The target is a putative pyridoxamine 5'-phosphate oxidase domain-containing protein from an unclassified Sphingomonas.

Target sequence: MGYQISWLAAKTPKATLLDALRLTDTGVPDDANEAPFCVAELPAGWSIVWSNDMEWATCSLVGNLAATTPVVAFLVGEGIEVSAVTYAGPDGNWHVGHGMEDDGKLTGEWPAALAKVALAAKSPFDIPIDLAFALTGYEYSRFGYEWGEVRFTAATAADRTGPTAGNR

Starting minibinder sequence: MAVAELVIEHNDGEGTKYQIFRLPDGTYLVVEIYLEIVGDIVRVRSDYEVVDEEEAERLIEELERLDEELRRRRRRR

Predicted starting complex, target first:
């Protein structure tokens, strides 16, 4: 599997997440994740933006949204054995990374209520993936869920030419 | 072999999990995953070592013995 991607999810309506990221939902289906950005709704009030740029997703991209609702940033680079998850929310922040800037090992901290994730994981590389799934219900290489399917639409950056173009 | 193959996994019941994978090049990856509970937080780290087949065989036999011993303790107390 050769994924090199990141995604950002927040427990907030899709429009709120897109506004914080300065993206617009085009409404064009993109379940193959071919556009630079695509967006979907997840169960339990989560929304997610997928990026084909592995280094894109960070919790700071949504400004102060994490002060009021959970935010999860995830990345994976399968060809280089990198995976990481960052949680930011009103109850605190934490991070778990595998293969990041250190000696390629797993390091991190997370709430003890999720300790069993590490015990069930198939490998250290999978721990950030399984934590992200435990938080959001989403796993990037999974195509179907008991609750249905994730339906992505392409998203695009907001126009930066400004409200009036008076002079050309 | 395109992917690493899990040969054996052992959880010691005290917060350490051991795994040995066979790699496509014929060597083996030995993984240790350490979990430490500090208050309401889990702290994690892992250690890796690539070993040759001879060393892997010794480690696999050791883990199989420990795994069997742990299963016996669960059945009788």
């Amino acid at each position: 599997m050769g994924y090199q991607i990141s995604w950002l999810a927040a427990k907030t309506p899709k429009a709120t997440l897109l506004d914080a990221l300065r993206l617009t939902d085009t409404g064009v289906p993109d379940d193959a994740n071919e556009a630079p950005f695509c967006v979907a709704e997840l169960p339990a009030g989560w929304s997610i933006v997928w990026s084909n740029d592995m280094e894109w997703a960070t919790c700071s991209l949504v400004g102060n949204l994490a002060a009021t609702t959970p935010v999860v940033a995830f990345l994976v680079g399968e060809g280089i054995e990198v995976s990481a998850v960052t949680y930011a929310g009103p109850d605190g922040n934490w991070h778990v990374g595998h293969g990041m800037e250190d000696d390629g090992k797993l390091t991190g901290e997370w709430p003890a209520a999720l300790a069993k994730v590490a015990l069930a994981a198939k490998s250290p590389f999978d721990i950030p993936i399984d934590l992200a799934f435990a938080l959001t219900g989403y796993e990037y290489s999974r195509f179907g869920y008991e609750w249905g399917e994730v339906r992505f639409t392409a998203a695009t950056a907001a126009d930066r030419t400004g409200p009036t173009a008076g002079n050309r | 072999m395109a992917v690493a193959e899990l040969v054996i996994e052992h959880n010691d019941g005290e917060g350490t999990k051991y795994q040995i994978f066979r790699l496509p090049d014929g060597t083996y990856l030995v993984v240790e995953i350490y979990l430490e509970i500090v208050g309401d937080i889990v702290r994690v780290r892992s250690d890796y070592e690539v070993v040759d087949e001879e060393e892997a065989e010794r480690l696999i036999e050791e883990l199989e013995r420990l795994d069997e011993e742990l299963r016996r303790r669960r059945r009788r107390r």

Every structure and every change in binding described here is a computed prediction, not a measurement.

Problem. Does Ala2→Pro/Leu29→Lys in the starting binder reduce binding to the target?

Solution. No, predicted binding increases greatly. On binder strand 3, Leu29 makes no steady contact, whereas Lys29 forms a salt bridge with target Glu81. That charge pairing is a plausible cause, though Pro2, in a loop off the interface, is not tested separately. Binder Tyr48 also shifts toward target Gly104, leaving His98 and Pro124. Both mutations are kept in the best design so far.

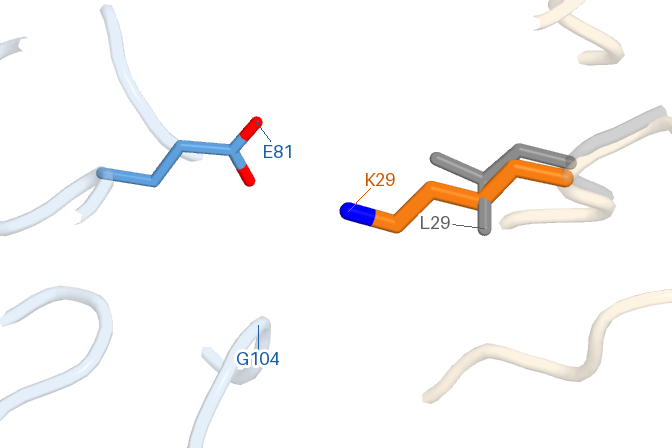
Leu29→Lys with target Glu81 and Gly104, showing the old side chain in gray, the new one in orange and target residues in blue. Dashes in these pictures mark polar contacts in a single prediction; the text counts only contacts that most of the models share.

Problem. Up, down, or flat: binding after Ile8→Ser/Tyr48→Pro, compared with the best design so far?

Solution. Far down, in the prediction. Tyr48, on binder strand 4, rests against target Gly104 and Lys105, but proline reaches only Gly104. Nearby, binder Ser46 loses a hydrogen bond to target Leu106 and its contact with Pro124. Proline may distort this strand, while Ser8, off the interface, could weaken the binder's fold. Neither is kept.

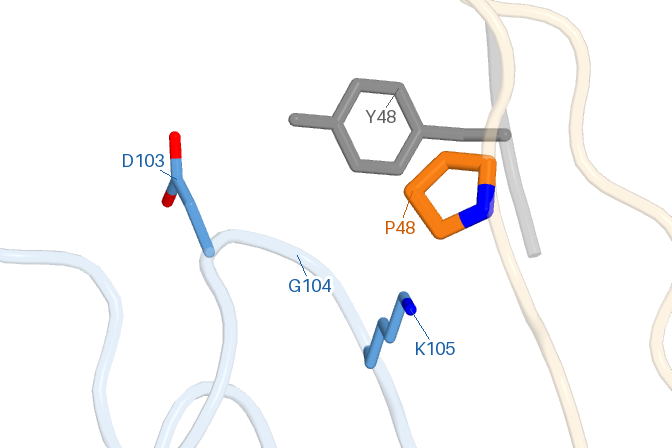
Tyr48→Pro with target Asp103, Gly104 and Lys105.

Problem. Does His10→Tyr/Val38→Glu/Arg45→Glu leave binding intact?

Solution. No, it impairs predicted binding. Binder positions 10 and 38 make no steady contact before or after. On strand 4, Arg45 grazes target Leu106 and Thr107, and glutamate grazes only Leu106. Binder Tyr48 also slips off target Lys105. These small shifts single out no cause, and the variant is dropped.

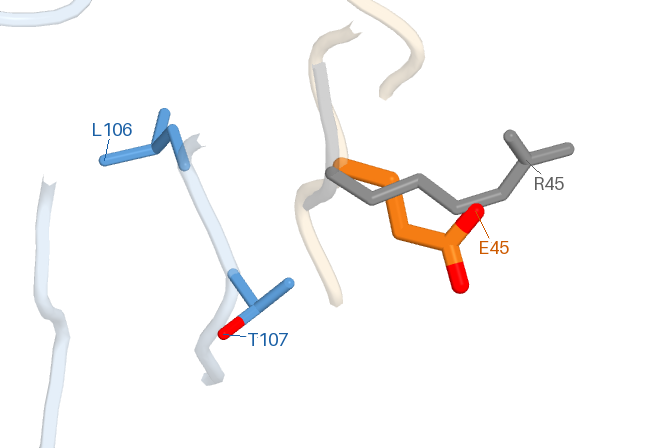
Arg45→Glu with target Leu106 and Thr107.

Problem. Does Phe21→Trp/Asp47→Tyr reduce binding?

Solution. Yes, predicted binding falls sharply, and the binder can no longer be placed reliably. Phe21, on strand 2, lies against target Ser123, where tryptophan may be too bulky. Asp47, on strand 4, forms a salt bridge with target Lys105 that neutral tyrosine cannot make. Either could be responsible, and both are discarded.

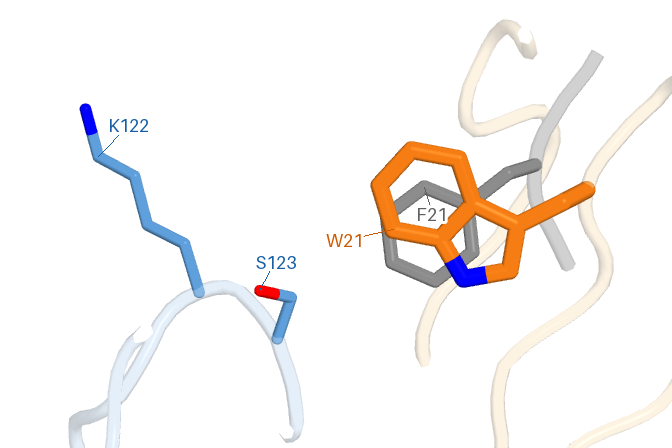
Phe21→Trp with target Lys122 and Ser123.

Problem. Up, down, or flat: binding after Met1→Leu/Gln19→Leu/Ile33→Val?

Solution. The prediction is down. The amide of Gln19, on binder strand 2, hydrogen-bonds to the backbone of target Lys122, which leucine's side chain cannot do. Ile33, on strand 3, sits against target Pro124, and the shorter valine hardly reaches it. Position 1 stays off the interface. The two weakened contacts probably explain the decline, and nothing is retained.

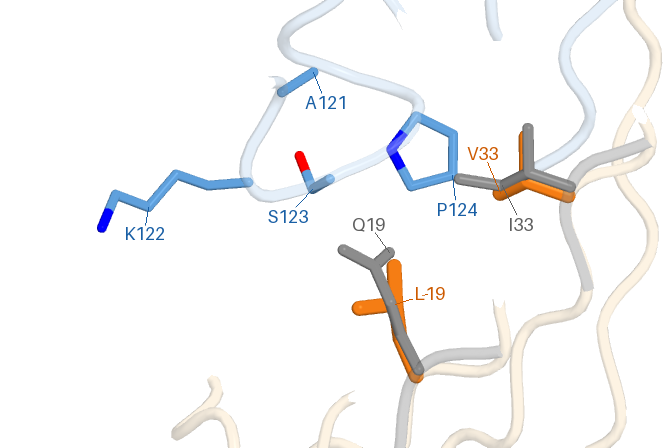
Gln19→Leu/Ile33→Val with target Ala121, Lys122, Ser123 and Pro124.

Problem. Does His10→Tyr/Arg45→Glu leave binding intact?

Solution. No, modelled binding weakens. Binder Glu45 again only brushes target Leu106, and binder Tyr48 again leaves target Lys105. The earlier decline therefore does not require Val38→Glu, but the effects of these two mutations remain entangled. The best design so far stands.

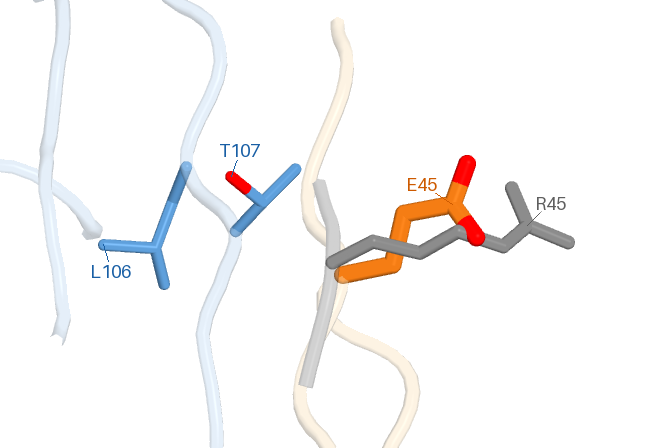
Arg45→Glu beside target Leu106 and Thr107.

Problem. Does Tyr48→Pro/Arg74→Leu reduce binding?

Solution. Yes, it is predicted to. Binder Pro48 again touches only target Gly104, and binder Ser46 again loses a hydrogen bond to target Leu106 and its contact with Pro124. Position 74, in the binder's helix, has no steady contact. The repeated pattern implicates proline, whose ring restricts the backbone and suits strands poorly. The milder decline suggests that Ile8→Ser added to the earlier one. This variant is also dropped.

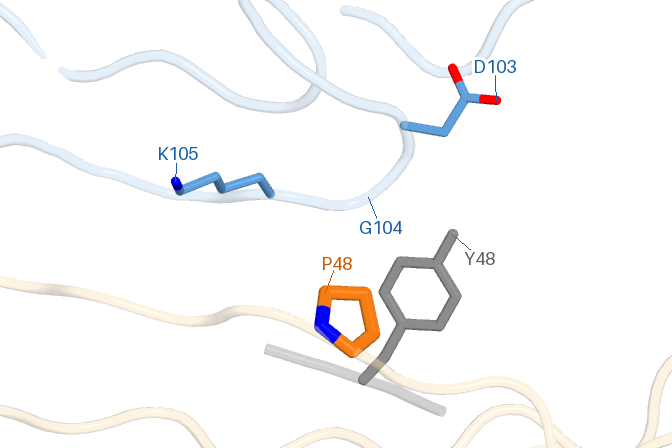
Tyr48→Pro beside target Asp103, Gly104 and Lys105.

Problem. Up, down, or flat: binding after Val31→Leu/Leu35→Ile/Arg43→Tyr?

Solution. Down, as computed. On binder strand 3, Leu31 preserves the contact with target Pro124, while Ile35 keeps target Ala118 but loses Leu119. On strand 4, tyrosine lies against target Glu109 without arginine's salt bridge, and binder Ile41 loses touch with that glutamate. The missing charge pair is a likely contributor, though it is not isolated. None is kept.

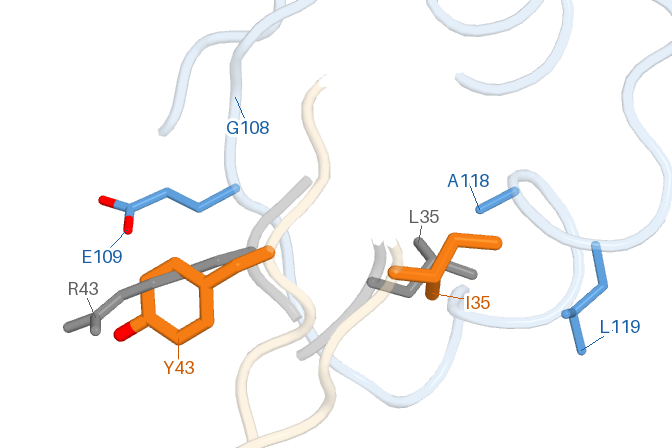
Leu35→Ile/Arg43→Tyr with target Gly108, Glu109, Ala118 and Leu119.

Problem. Does Leu35→Glu/Arg43→Gln leave binding intact?

Solution. No, predicted binding is severely impaired, and no dependable bound arrangement emerges. Binder Leu35 covers Ala118 and Leu119 on a target helix, a nonpolar patch where a carboxylate would probably be costly to bury. Glutamine at 43 also lacks the charge to pair with target Glu109. Both are rejected.

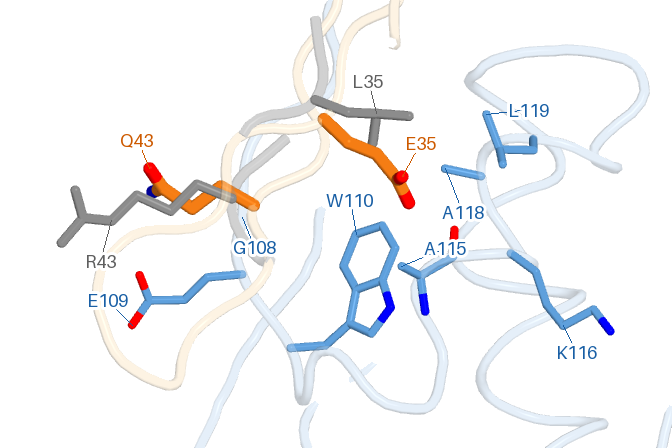
Arg43→Gln/Leu35→Glu, laid onto the earlier design's pose, with target Glu109, Ala118, Leu119 and their neighbors.

Problem. Does Gly15→Ala/Arg45→Glu/Glu61→Ala reduce binding?

Solution. No, predicted binding increases. Neither Ala15 on binder strand 2 nor Ala61 in its helix contacts the target steadily, though binder Val7 now meets target Leu119. The alanines might stabilize the fold, but the contacts offer little explanation. Glu45 still skims target Leu106 and binder Tyr48 still leaves target Lys105, so neither feature prevents improvement. That casts suspicion on His10→Tyr in the earlier declines, unless the alanines mask a cost here. All three mutations join the best design so far.

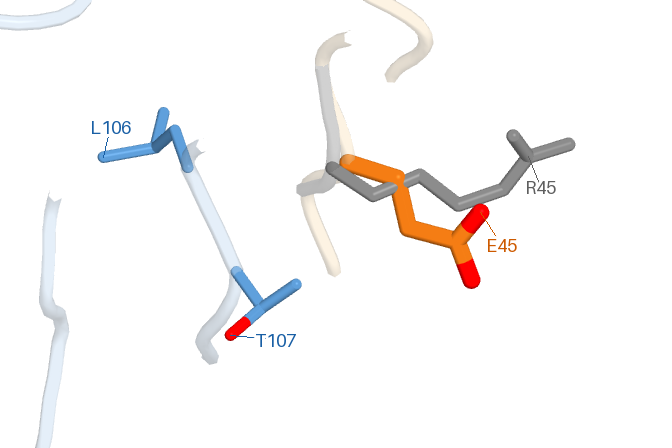
Arg45→Glu near target Leu106 and Thr107.

Problem. Up, down, or flat: binding after Val30→Ala/Glu32→Thr/Tyr34→Leu?

Solution. Flat, in the model. Side chains alternate between the two faces of a strand, and these three lie on the opposite face of binder strand 3 from the contacting Val31, Ile33 and Leu35. None engages the target before or after, which fits the tolerance. The mutations are not carried forward.

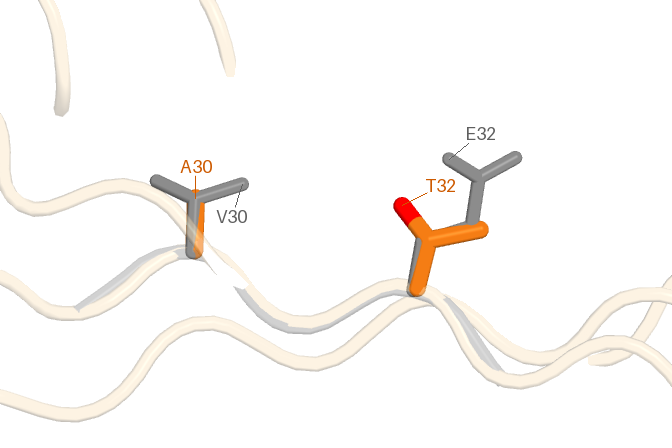
Val30→Ala/Glu32→Thr, with no target residue close enough to be drawn.

Problem. Does Arg43→Ala/Ser46→Phe leave binding intact?

Solution. No, it greatly impairs predicted binding and leaves the binder's placement uncertain. In the best design so far, Arg43 only grazes target Gly108 and Glu109, so Ser46 is the stronger suspect. It pairs backbone to backbone with target Leu106, adds another hydrogen bond to that backbone and touches target Pro124. Phenylalanine has no hydroxyl and may push the strands apart. Neither is adopted.

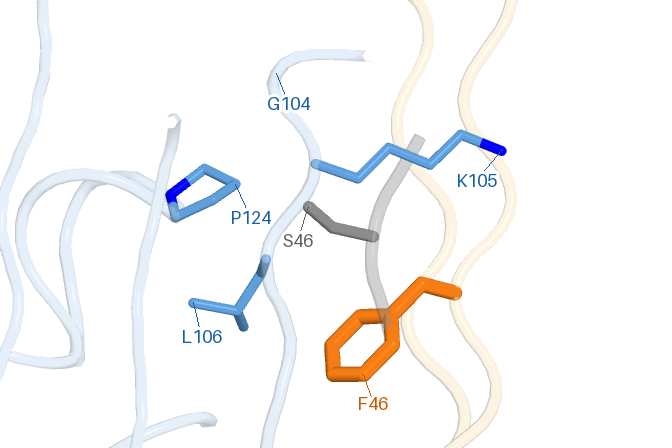
Ser46→Phe with target Gly104, Lys105, Leu106 and Pro124.

Problem. Does Asp40→Phe/Val42→Ile/Val44→Pro reduce binding?

Solution. Yes, by a large predicted margin. Phe40, in a binder loop, keeps the backbone hydrogen bond to target Ala112, and Ile42 keeps valine's contacts with target Trp110, Ala112 and Ala115. Pro44, however, has no backbone NH and loses the bond to target Gly108. Further along, binder Ser46 loses its backbone pairing with target Leu106, and binder Asp47 no longer packs against target Lys105. Proline appears to unzip strand 4 from the target's strand. The variant is discarded.

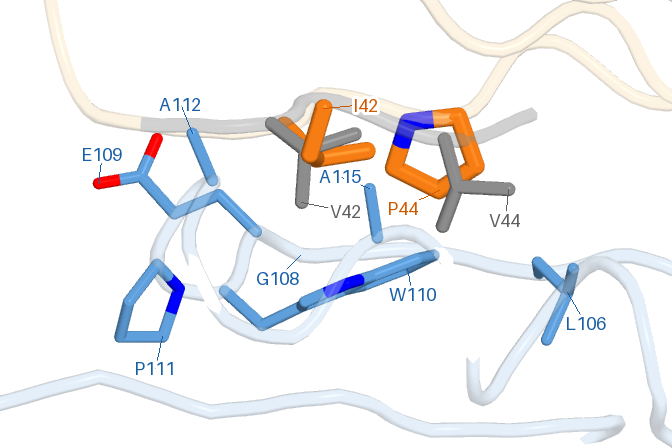
Val42→Ile/Val44→Pro with target Leu106, Gly108, Trp110, Ala112 and Ala115.

Problem. Up, down, or flat: binding after Leu35→Ile/Val42→Asp?

Solution. The prediction is essentially flat. Binder Ile35 adds target Ala115 and Leu119 to its contact with Ala118. Asp42 keeps the backbone bond to target Trp110 and, though it stops packing on that residue, hydrogen-bonds to the backbone of target Leu114 and Ala115. Exposed NH groups at the start of a helix suit aspartate, so these gains may offset the lost packing, which includes that of binder Val44 on target Trp110. The best design so far is unchanged.

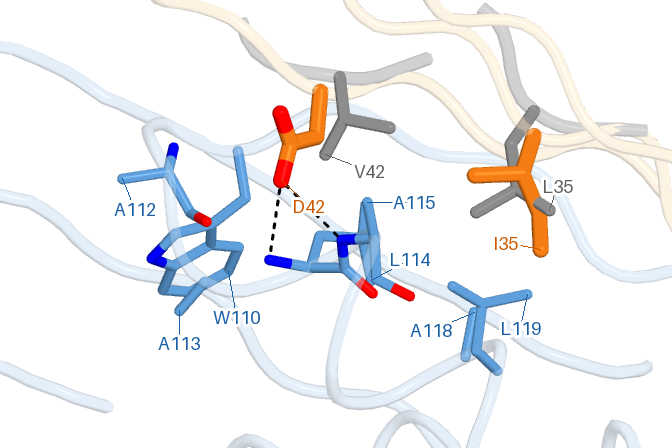
Val42→Asp/Leu35→Ile with target Trp110, Ala112, Leu114, Ala115, Ala118 and Leu119.

Problem. Does Leu35→Phe/Val44→Leu leave binding intact?

Solution. No, computed binding drops steeply, with no trustworthy model of the complex. Binder Leu35 rests on target Ala118, and binder Val44 fits against target Leu106, Gly108 and Trp110. Both replacements are hydrophobic but larger, so crowding at either site is a reasonable inference. Neither is kept.

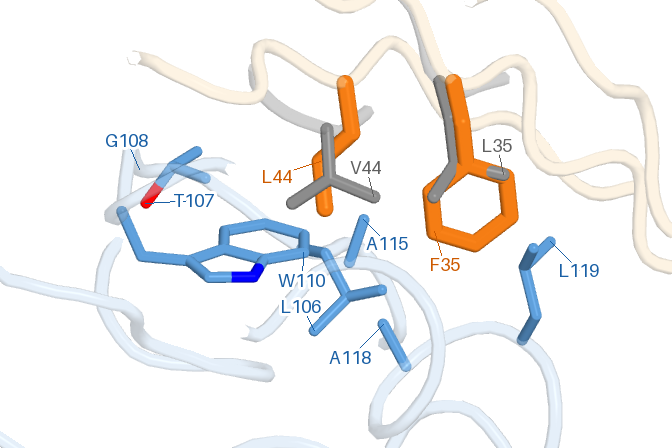
Val44→Leu/Leu35→Phe with target Leu106, Gly108, Trp110, Ala118 and Leu119.

Problem. Does Val38→Glu/Glu49→Ile reduce binding?

Solution. No, it increases predicted binding. Neither position 38 on binder strand 3 nor position 49 on strand 4 touches the target steadily, before or after. Binder Ile37 gains target Ala115, while binder Val7 leaves target Leu119 and binder Leu35 leaves target Ala118. Isoleucine's preference for strands might help, but the contacts do not account for the gain. Both mutations are kept.

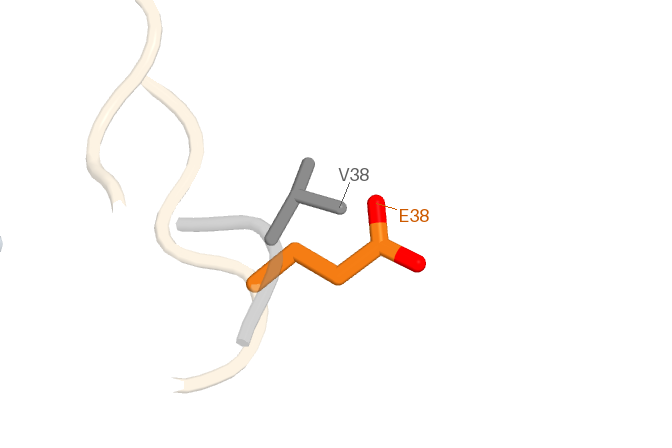
Val38→Glu, with no target residue near enough to be drawn.

This last variant is the best overall, with a confidently modelled interface and far better predicted binding than the start. It carries Ala2→Pro/Gly15→Ala/Leu29→Lys/Val38→Glu/Arg45→Glu/Glu49→Ile/Glu61→Ala.

Final sequence: MPVAELVIEHNDGEATKYQIFRLPDGTYKVVEIYLEIEGDIVRVESDYIVVDEEEAERLIAELERLDEELRRRRRRR

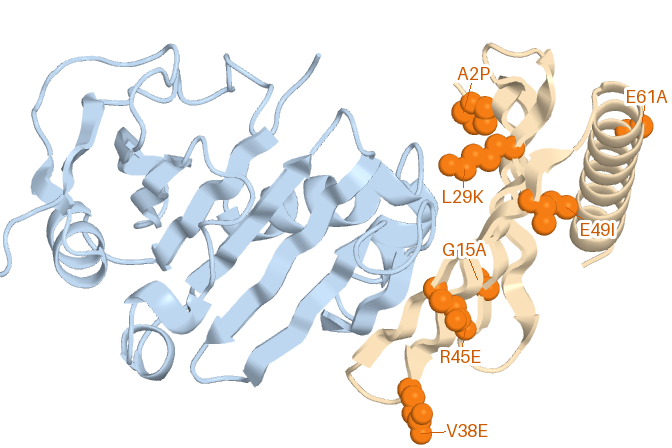
The whole final complex, with the target in pale blue, the binder in pale orange and side chains that differ from the start as orange spheres.

The predictions favor an unbroken binder strand alongside the target's own, with backbone hydrogen bonds from binder positions 40, 42, 44 and 46 to target Ala112, Trp110, Gly108 and Leu106. Compact side chains suit it: valine at 44, serine at 46, and valine at 42, where aspartate also appears tolerated. Binder Arg43 and Asp47 complement target Glu109 and Lys105. Lys29 arrives with the largest gain, though its salt bridge to target Glu81 is not a steady contact in the final model.

Beside that strand, the predictions favor medium-sized nonpolar residues, with binder Leu35 and Ile37 on the target helix, Val31 and Ile33 on target Pro124, and Phe21 on target Ser123. Binder Lys17 and Gln19 supply hydrogen bonds to the target backbone at Leu119, Ala121 and Lys122.

Although mutations are only tested in groups, the predictions argue against proline at binder positions 44 and 48, extra bulk at 21, 35, 44 or 46, a negative charge at 35, and removing the polar or charged groups at 19, 43 and 47.